The starting design is an antibody Fv set against a virulence protein from Bacteroidales, possibly just one domain of it. All structures and binding effects described here are calculated, and none has been measured.

Target: MKRATITMDGSGRVAVPSDIANVWMSEMELVTLFDVIAPTLRAAVRAVYRSGVLQSCEVERRIRLPNGYYLEVYALPMVMALAFRINTSNAARVRNVLLERLCLRKDRQMLWLSLGETSFYLCPNPTQTCLCDA

Starting design: VH: QVQLVQSGAELKKPGASVKLSCKASGYTSTDALVSWVKQATGQGLEWIGEIDVEDGDTYYNEKFKGRATLTADKSTSTAYMELRSLRSEDSAVYFCARHDYSSNNTIWGTGTTVTVSS VL: DIQMTQSPSSLSASVGDRVTITCKASDHINKFLAWYQQKPGQAPRLLISGASSLQTGVPSRFSGSGTGKDYTLTISSLQPEDFATYYCQQELTTPLTFGGGTKVEIK

Binder residues carry H: or L: for the heavy or light chain, and target residues have no prefix. Numbering runs sequentially along each chain, not by an antibody scheme.

The Fv sits over a helical stretch of the target and the loop leading into it. In CDR-H3, H:Y101 lies against A43, A44 and A47, while H:N105 hydrogen-bonds to T40. In CDR-H2, H:D52 forms salt bridges with R46 and R50, and H:D55 with R50. The light chain covers E27, M28, I37 and A38 and reaches R42. Each variant is compared with the parent sequence, the best design up to that point.

The first variant, L:L92V with L:L96A, is predicted to impair binding severely. In the parent, the backbone of L:L92 hydrogen-bonds to R42, and L:L96 grazes P39 and R42. Shrinking both leucines may remove support for CDR-L3, but the variant has no reliable pose in which to check this.

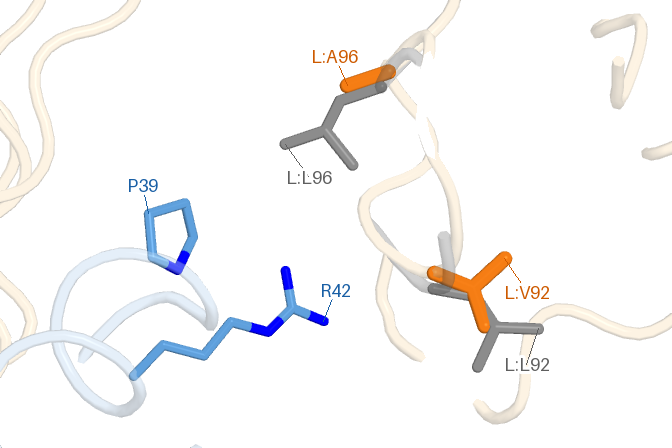
L:L92V and L:L96A near P39 and R42, overlaid on the parent pose, with old side chains gray, new ones orange and target residues blue. In every panel, a dashed line is a polar contact in that particular model; the text goes by what most predictions agree on, which may be fewer bonds.

L:K31G with L:F32Y is predicted to impair binding. In CDR-L1, L:K31 rests against M28, and L:F32 against E27, M28 and A38. Glycine removes a side chain and loosens the backbone, while tyrosine only adds a hydroxyl. The variant's placement is uncertain, and this pair alone cannot show which edit matters.

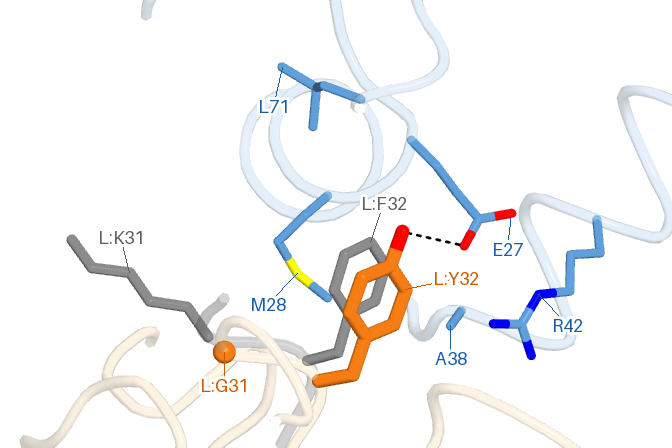
L:F32Y and L:K31G with E27, M28, A38, R42 and L71.

L:N30L alone brings a steep predicted loss of binding. The asparagine only brushes M28 and L71, and the variant finds no dependable pose. Such light contact does not explain the loss; perhaps the asparagine helps shape CDR-L1.

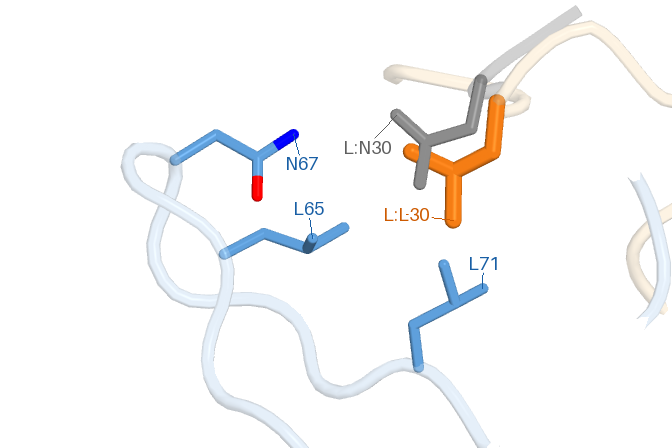
L:N30L overlaid on the parent pose, near L65, N67 and L71.

Together, H:H99N and H:N105S are predicted to impair binding. H:H99 lies against P39 and T40. H:N105 touches V36 and hydrogen-bonds to T40 and the backbone of I37. Both replacements are smaller and may fall short of these partners, though the new contacts cannot be read with confidence.

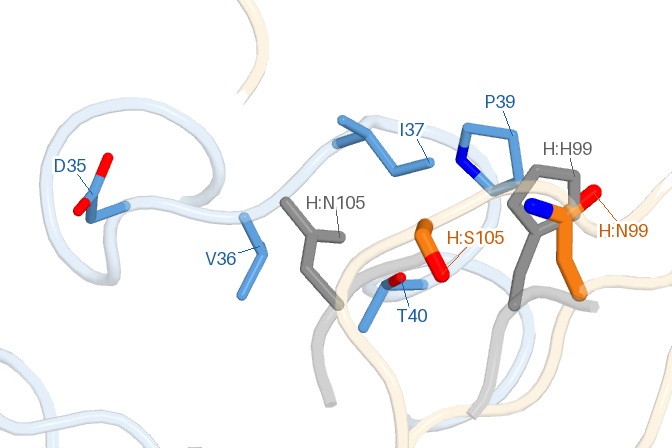
H:H99N and H:N105S with D35, V36, I37, P39 and T40.

Combining H:N105F with L:S49T is predicted to impair binding greatly, and leaves the pose unresolved. Phenylalanine cannot make the asparagine's side-chain hydrogen bonds. The framework residue L:S49 touches I37 and bonds to the backbone of V36, where threonine's extra methyl might crowd it. Either edit could disturb the hold on this target loop.

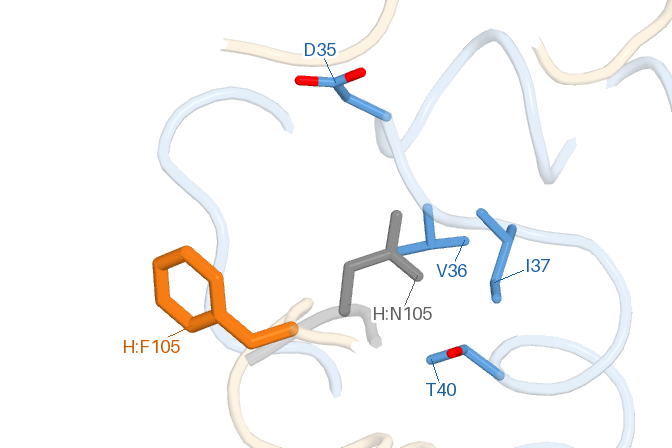
H:N105F with D35, V36, I37 and T40.

A large impairment is also predicted for H:Y101F with H:N105S. Besides covering the alanines, H:Y101 contacts R85 and I86, hydrogen-bonds to R85 and pairs backbone to backbone with N87. Phenylalanine keeps the ring without the hydroxyl, while serine again shortens the side chain beside T40. No trustworthy pose emerges, and the two effects cannot be separated here.

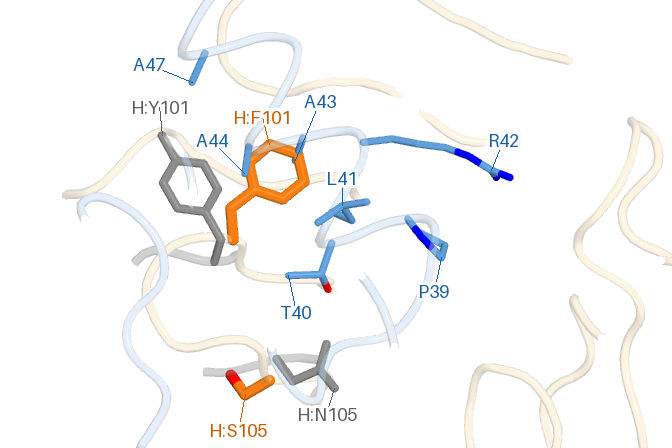
H:Y101F and H:N105S overlaid on the parent pose, with target residues P39 through A44 and A47.

H:E50G with L:D27F is predicted to impair binding sharply. L:D27 hydrogen-bonds to Y69, which a phenylalanine side chain cannot do. H:E50 has no stable contact with the target, so glycine there might act through the antibody's own structure. With no settled pose, both explanations are tentative.

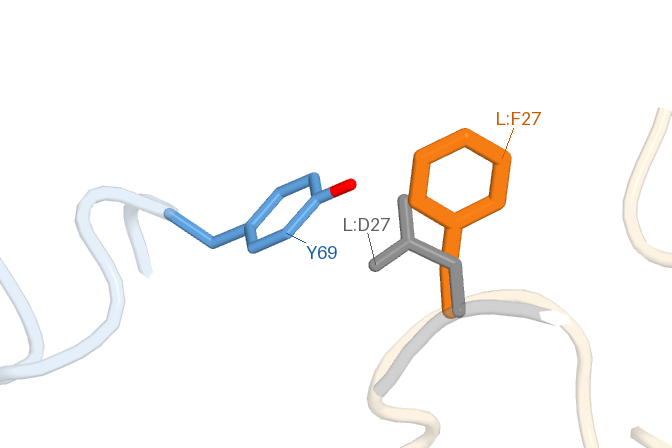
L:D27F overlaid on the parent pose, beside Y69.

With H:Y101R and H:S103A, predicted binding is much weaker and the placement unreliable. H:S103 only skims N87, whereas H:Y101 covers the alanine patch. Arginine puts a positive charge on that nonpolar surface, in a region already rich in target arginines. This is a plausible cause, although the edit is not isolated.

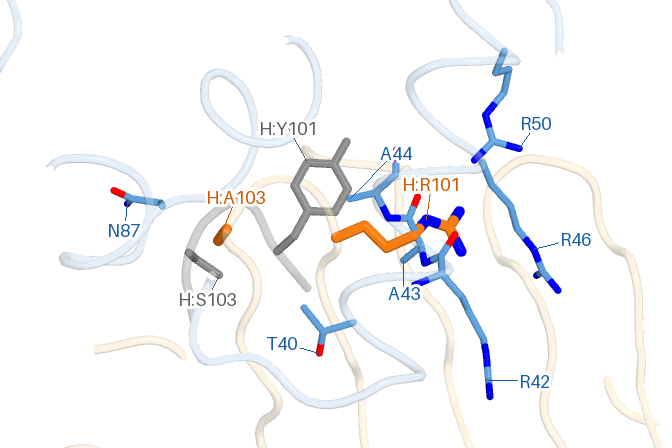
H:Y101R and H:S103A overlaid on the parent pose, with T40, R42, A43, A44, R46, R50 and N87.

Pairing H:E54S with L:N30F is predicted to impair binding heavily, again without a convincing pose. H:E54 lies against R50, so serine removes both reach and a nearby negative charge. L:N30, at the edge of the interface, once more becomes hydrophobic, which may be as unwelcome with phenylalanine as with leucine.

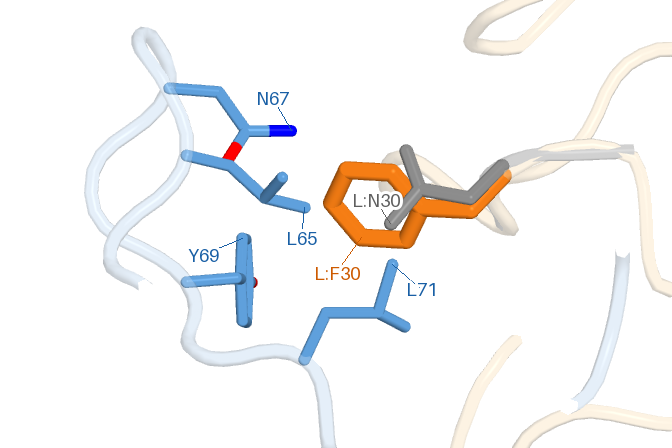
L:N30F overlaid on the parent pose, near L65, N67, Y69 and L71.

On its own, H:N105S is predicted to impair binding strongly. The pose is uncertain, but serine probably cannot span T40 and the I37 backbone as the asparagine does. This edit could therefore account for the losses in both earlier pairs containing it, so those say little against H:H99N or H:Y101F.

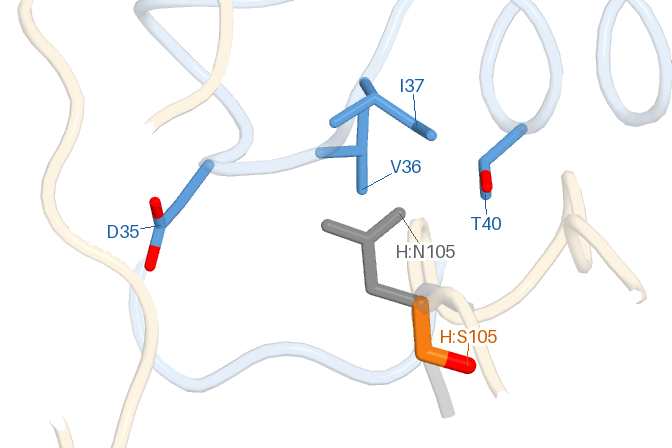
H:N105S overlaid on the parent pose, with D35, V36, I37 and T40.

For L:N30T with L:G50L, the prediction is a major impairment. Both original residues lightly touch M28, and the variant cannot be placed securely. Leucine may need more room than the glycine in CDR-L2 leaves, or the loss of L:N30 may again be responsible.

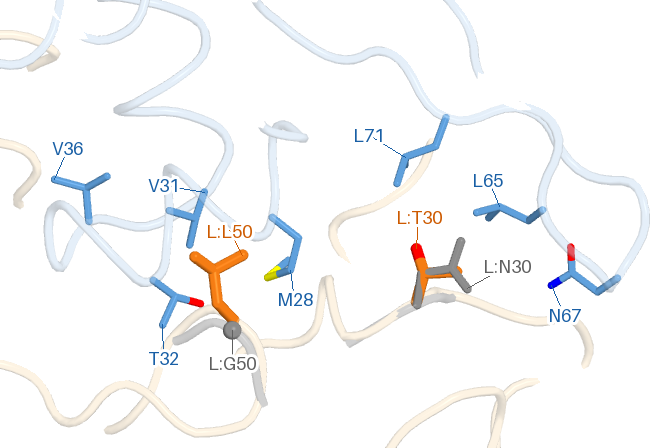
L:G50L and L:N30T overlaid on the parent pose, with M28, V31, T32, V36, L65, N67 and L71.

H:Y101F with L:F32Y is predicted to improve binding. H:F101 gives up the hydrogen bond to R85 and the contact with I86, but still touches the alanines and R85, keeps its backbone bond to N87, and now meets T40. L:Y32 retains the old ring's contacts and adds a hydrogen bond to E27. The pose shifts, bringing H:D55 against R50, H:H99 against I37 and L:E91 against P39.

In effect, a hydroxyl leaves a mostly nonpolar patch and another appears beside a glutamate, though neither edit can take sole credit. Both appeared earlier in unfavorable pairs, which points to their partners there, H:N105S and L:K31G, as the likelier problems. This variant becomes the parent sequence.

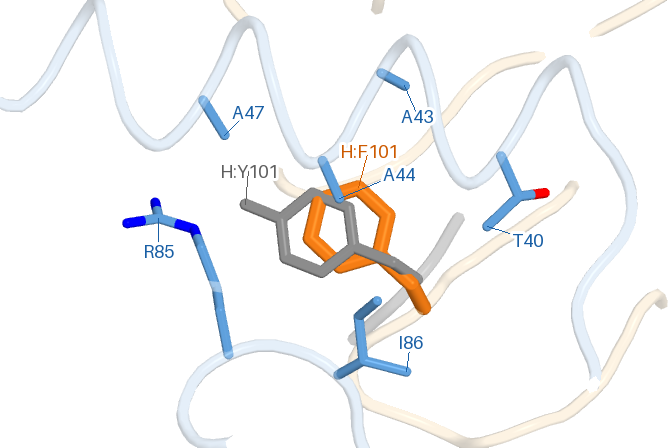
H:Y101F with T40, A43, A44, A47, R85 and I86.

H:L33H with L:E91L is predicted to impair binding drastically. H:L33 and L:E91 both rest against P39, and the glutamate also hydrogen-bonds to the backbone of A38 and, through its own backbone, to R42. Histidine makes a nonpolar contact more polar, while leucine removes a polar side chain. Either could matter, but the variant yields no clear pose.

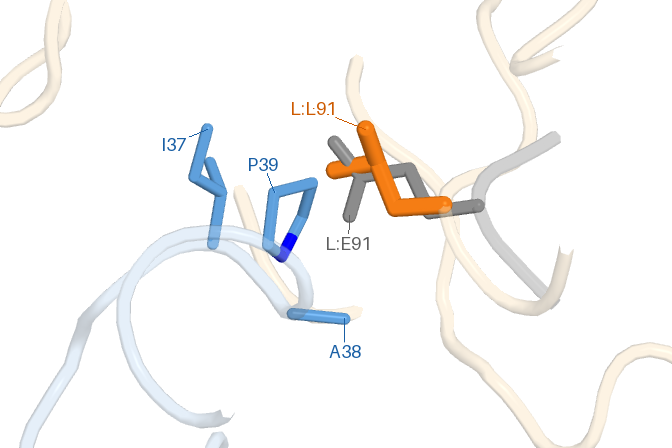
L:E91L overlaid on the parent pose, with I37, A38 and P39.

An improvement in binding is predicted for H:S103T with L:S53N. Threonine only grazes N87, as serine did. In CDR-L2, L:S53 had faint contact with T32 and D35, whereas the longer asparagine lies against T32 and hydrogen-bonds to it. That is the visible gain, although threonine could also help by steadying CDR-H3. Both edits join the parent sequence.

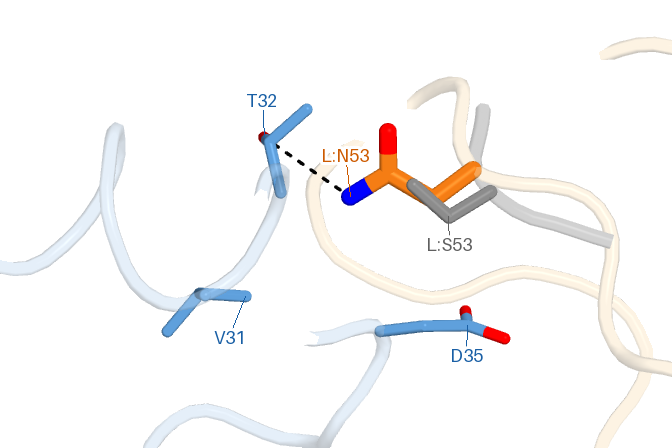
L:S53N with V31, T32 and D35.

H:D55W with L:L92Q is predicted to impair binding by a wide margin. Tryptophan still touches R50 but cannot form the salt bridge, and L:Q92 loses the backbone hydrogen bond to R42. H:D57 picks up a salt bridge with R50, yet H:D52 loses its own, H:E54 leaves R50 and H:F101 leaves A47. The pattern suggests that bulk is a poor substitute for charge here, though the glutamine may share the cost.

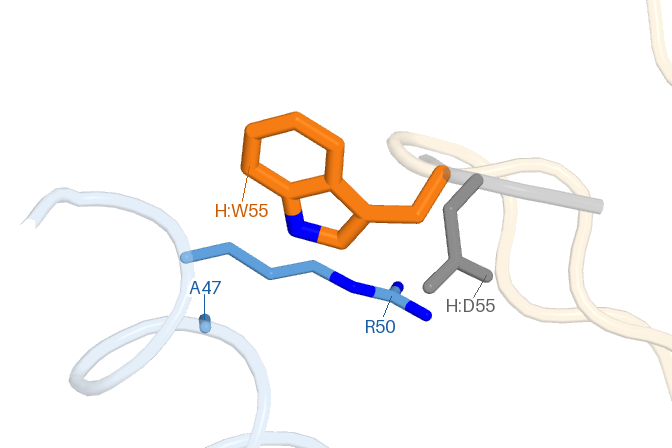
H:D55W with A47 and R50.

The single edit H:F101W is predicted to improve binding. Tryptophan stays against T40, A43, A44 and A47 but loses the R85 contact and the backbone bond to N87. L:S49 also loses its bond to the V36 backbone. These changes do not explain the gain, but the broader ring may cover the small alanines more completely. The edit is carried forward.

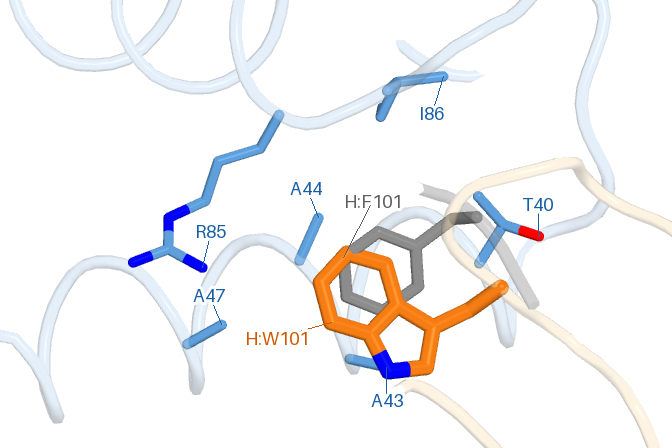
H:F101W with T40, A43, A44, A47, R85 and I86.

H:S102Q with L:E91W is predicted to impair binding markedly. Both positions keep their backbone hydrogen bonds, to N87 and R42 respectively. Glutamine adds contact with N87 and tryptophan with I37 and P39, while H:E54 slips away from R50. Extra contact is evidently not enough, and the cost may come from crowding or from losing a negative charge near R42.

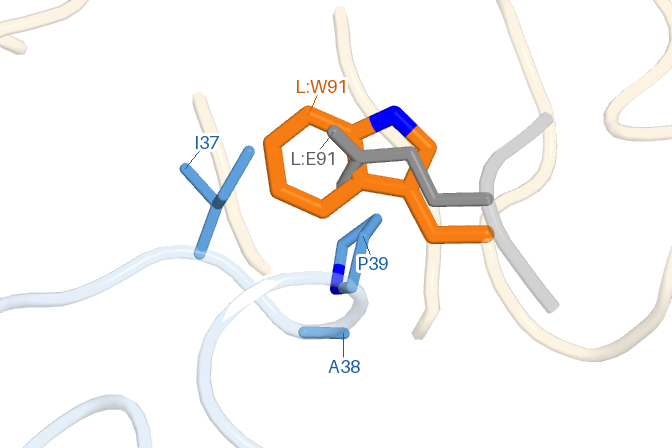
L:E91W with I37, A38 and P39.

The best design overall carries H:Y101W, H:S103T, L:F32Y and L:S53N. It is predicted to bind far better than the start, with a confidently modelled interface.

Final design: VH: QVQLVQSGAELKKPGASVKLSCKASGYTSTDALVSWVKQATGQGLEWIGEIDVEDGDTYYNEKFKGRATLTADKSTSTAYMELRSLRSEDSAVYFCARHDWSTNNTIWGTGTTVTVSS VL: DIQMTQSPSSLSASVGDRVTITCKASDHINKYLAWYQQKPGQAPRLLISGASNLQTGVPSRFSGSGTGKDYTLTISSLQPEDFATYYCQQELTTPLTFGGGTKVEIK

In this model, H:N104 makes the contacts with V36, I37 and T40 that H:N105 made at the start, and H:H99 also hydrogen-bonds to T40. The bond from L:N53 to T32 is no longer among the main contacts, so its role is uncertain.

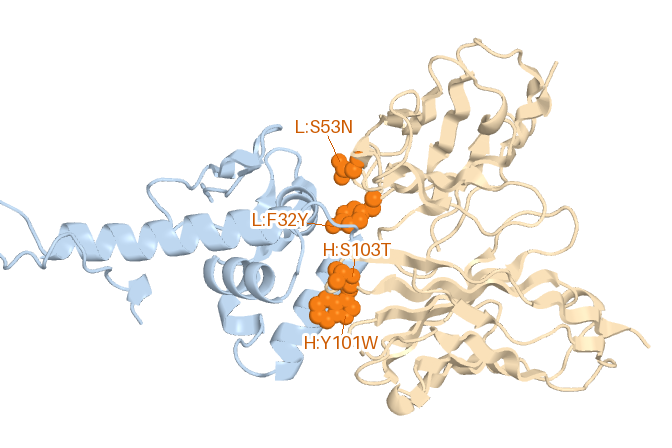
The whole final complex, with the target pale blue, the binder pale orange and side chains that differ from the start as orange spheres.

Against this target, the predictions favor a large aromatic at H:101, best of all tryptophan, over T40, A43, A44 and A47. They favor keeping the acidic H:D52, H:E54 and H:D55 facing R46 and R50, and an asparagine in CDR-H3 that can bond to T40 and the I37 backbone. The preferred design also has tyrosine at L:32 beside E27 and M28, leucine at H:33 over P39, and backbone hydrogen bonds from L:E91 and L:L92 to R42 and from H:S102 to N87.

The clearest edits to avoid are H:N105S and L:N30L, each predicted to be very costly alone. On the weaker evidence of paired edits, the predictions also disfavor a positive charge on the alanine patch, glycine at L:31, and bulky hydrophobic residues in place of H:D55, L:D27 or L:E91.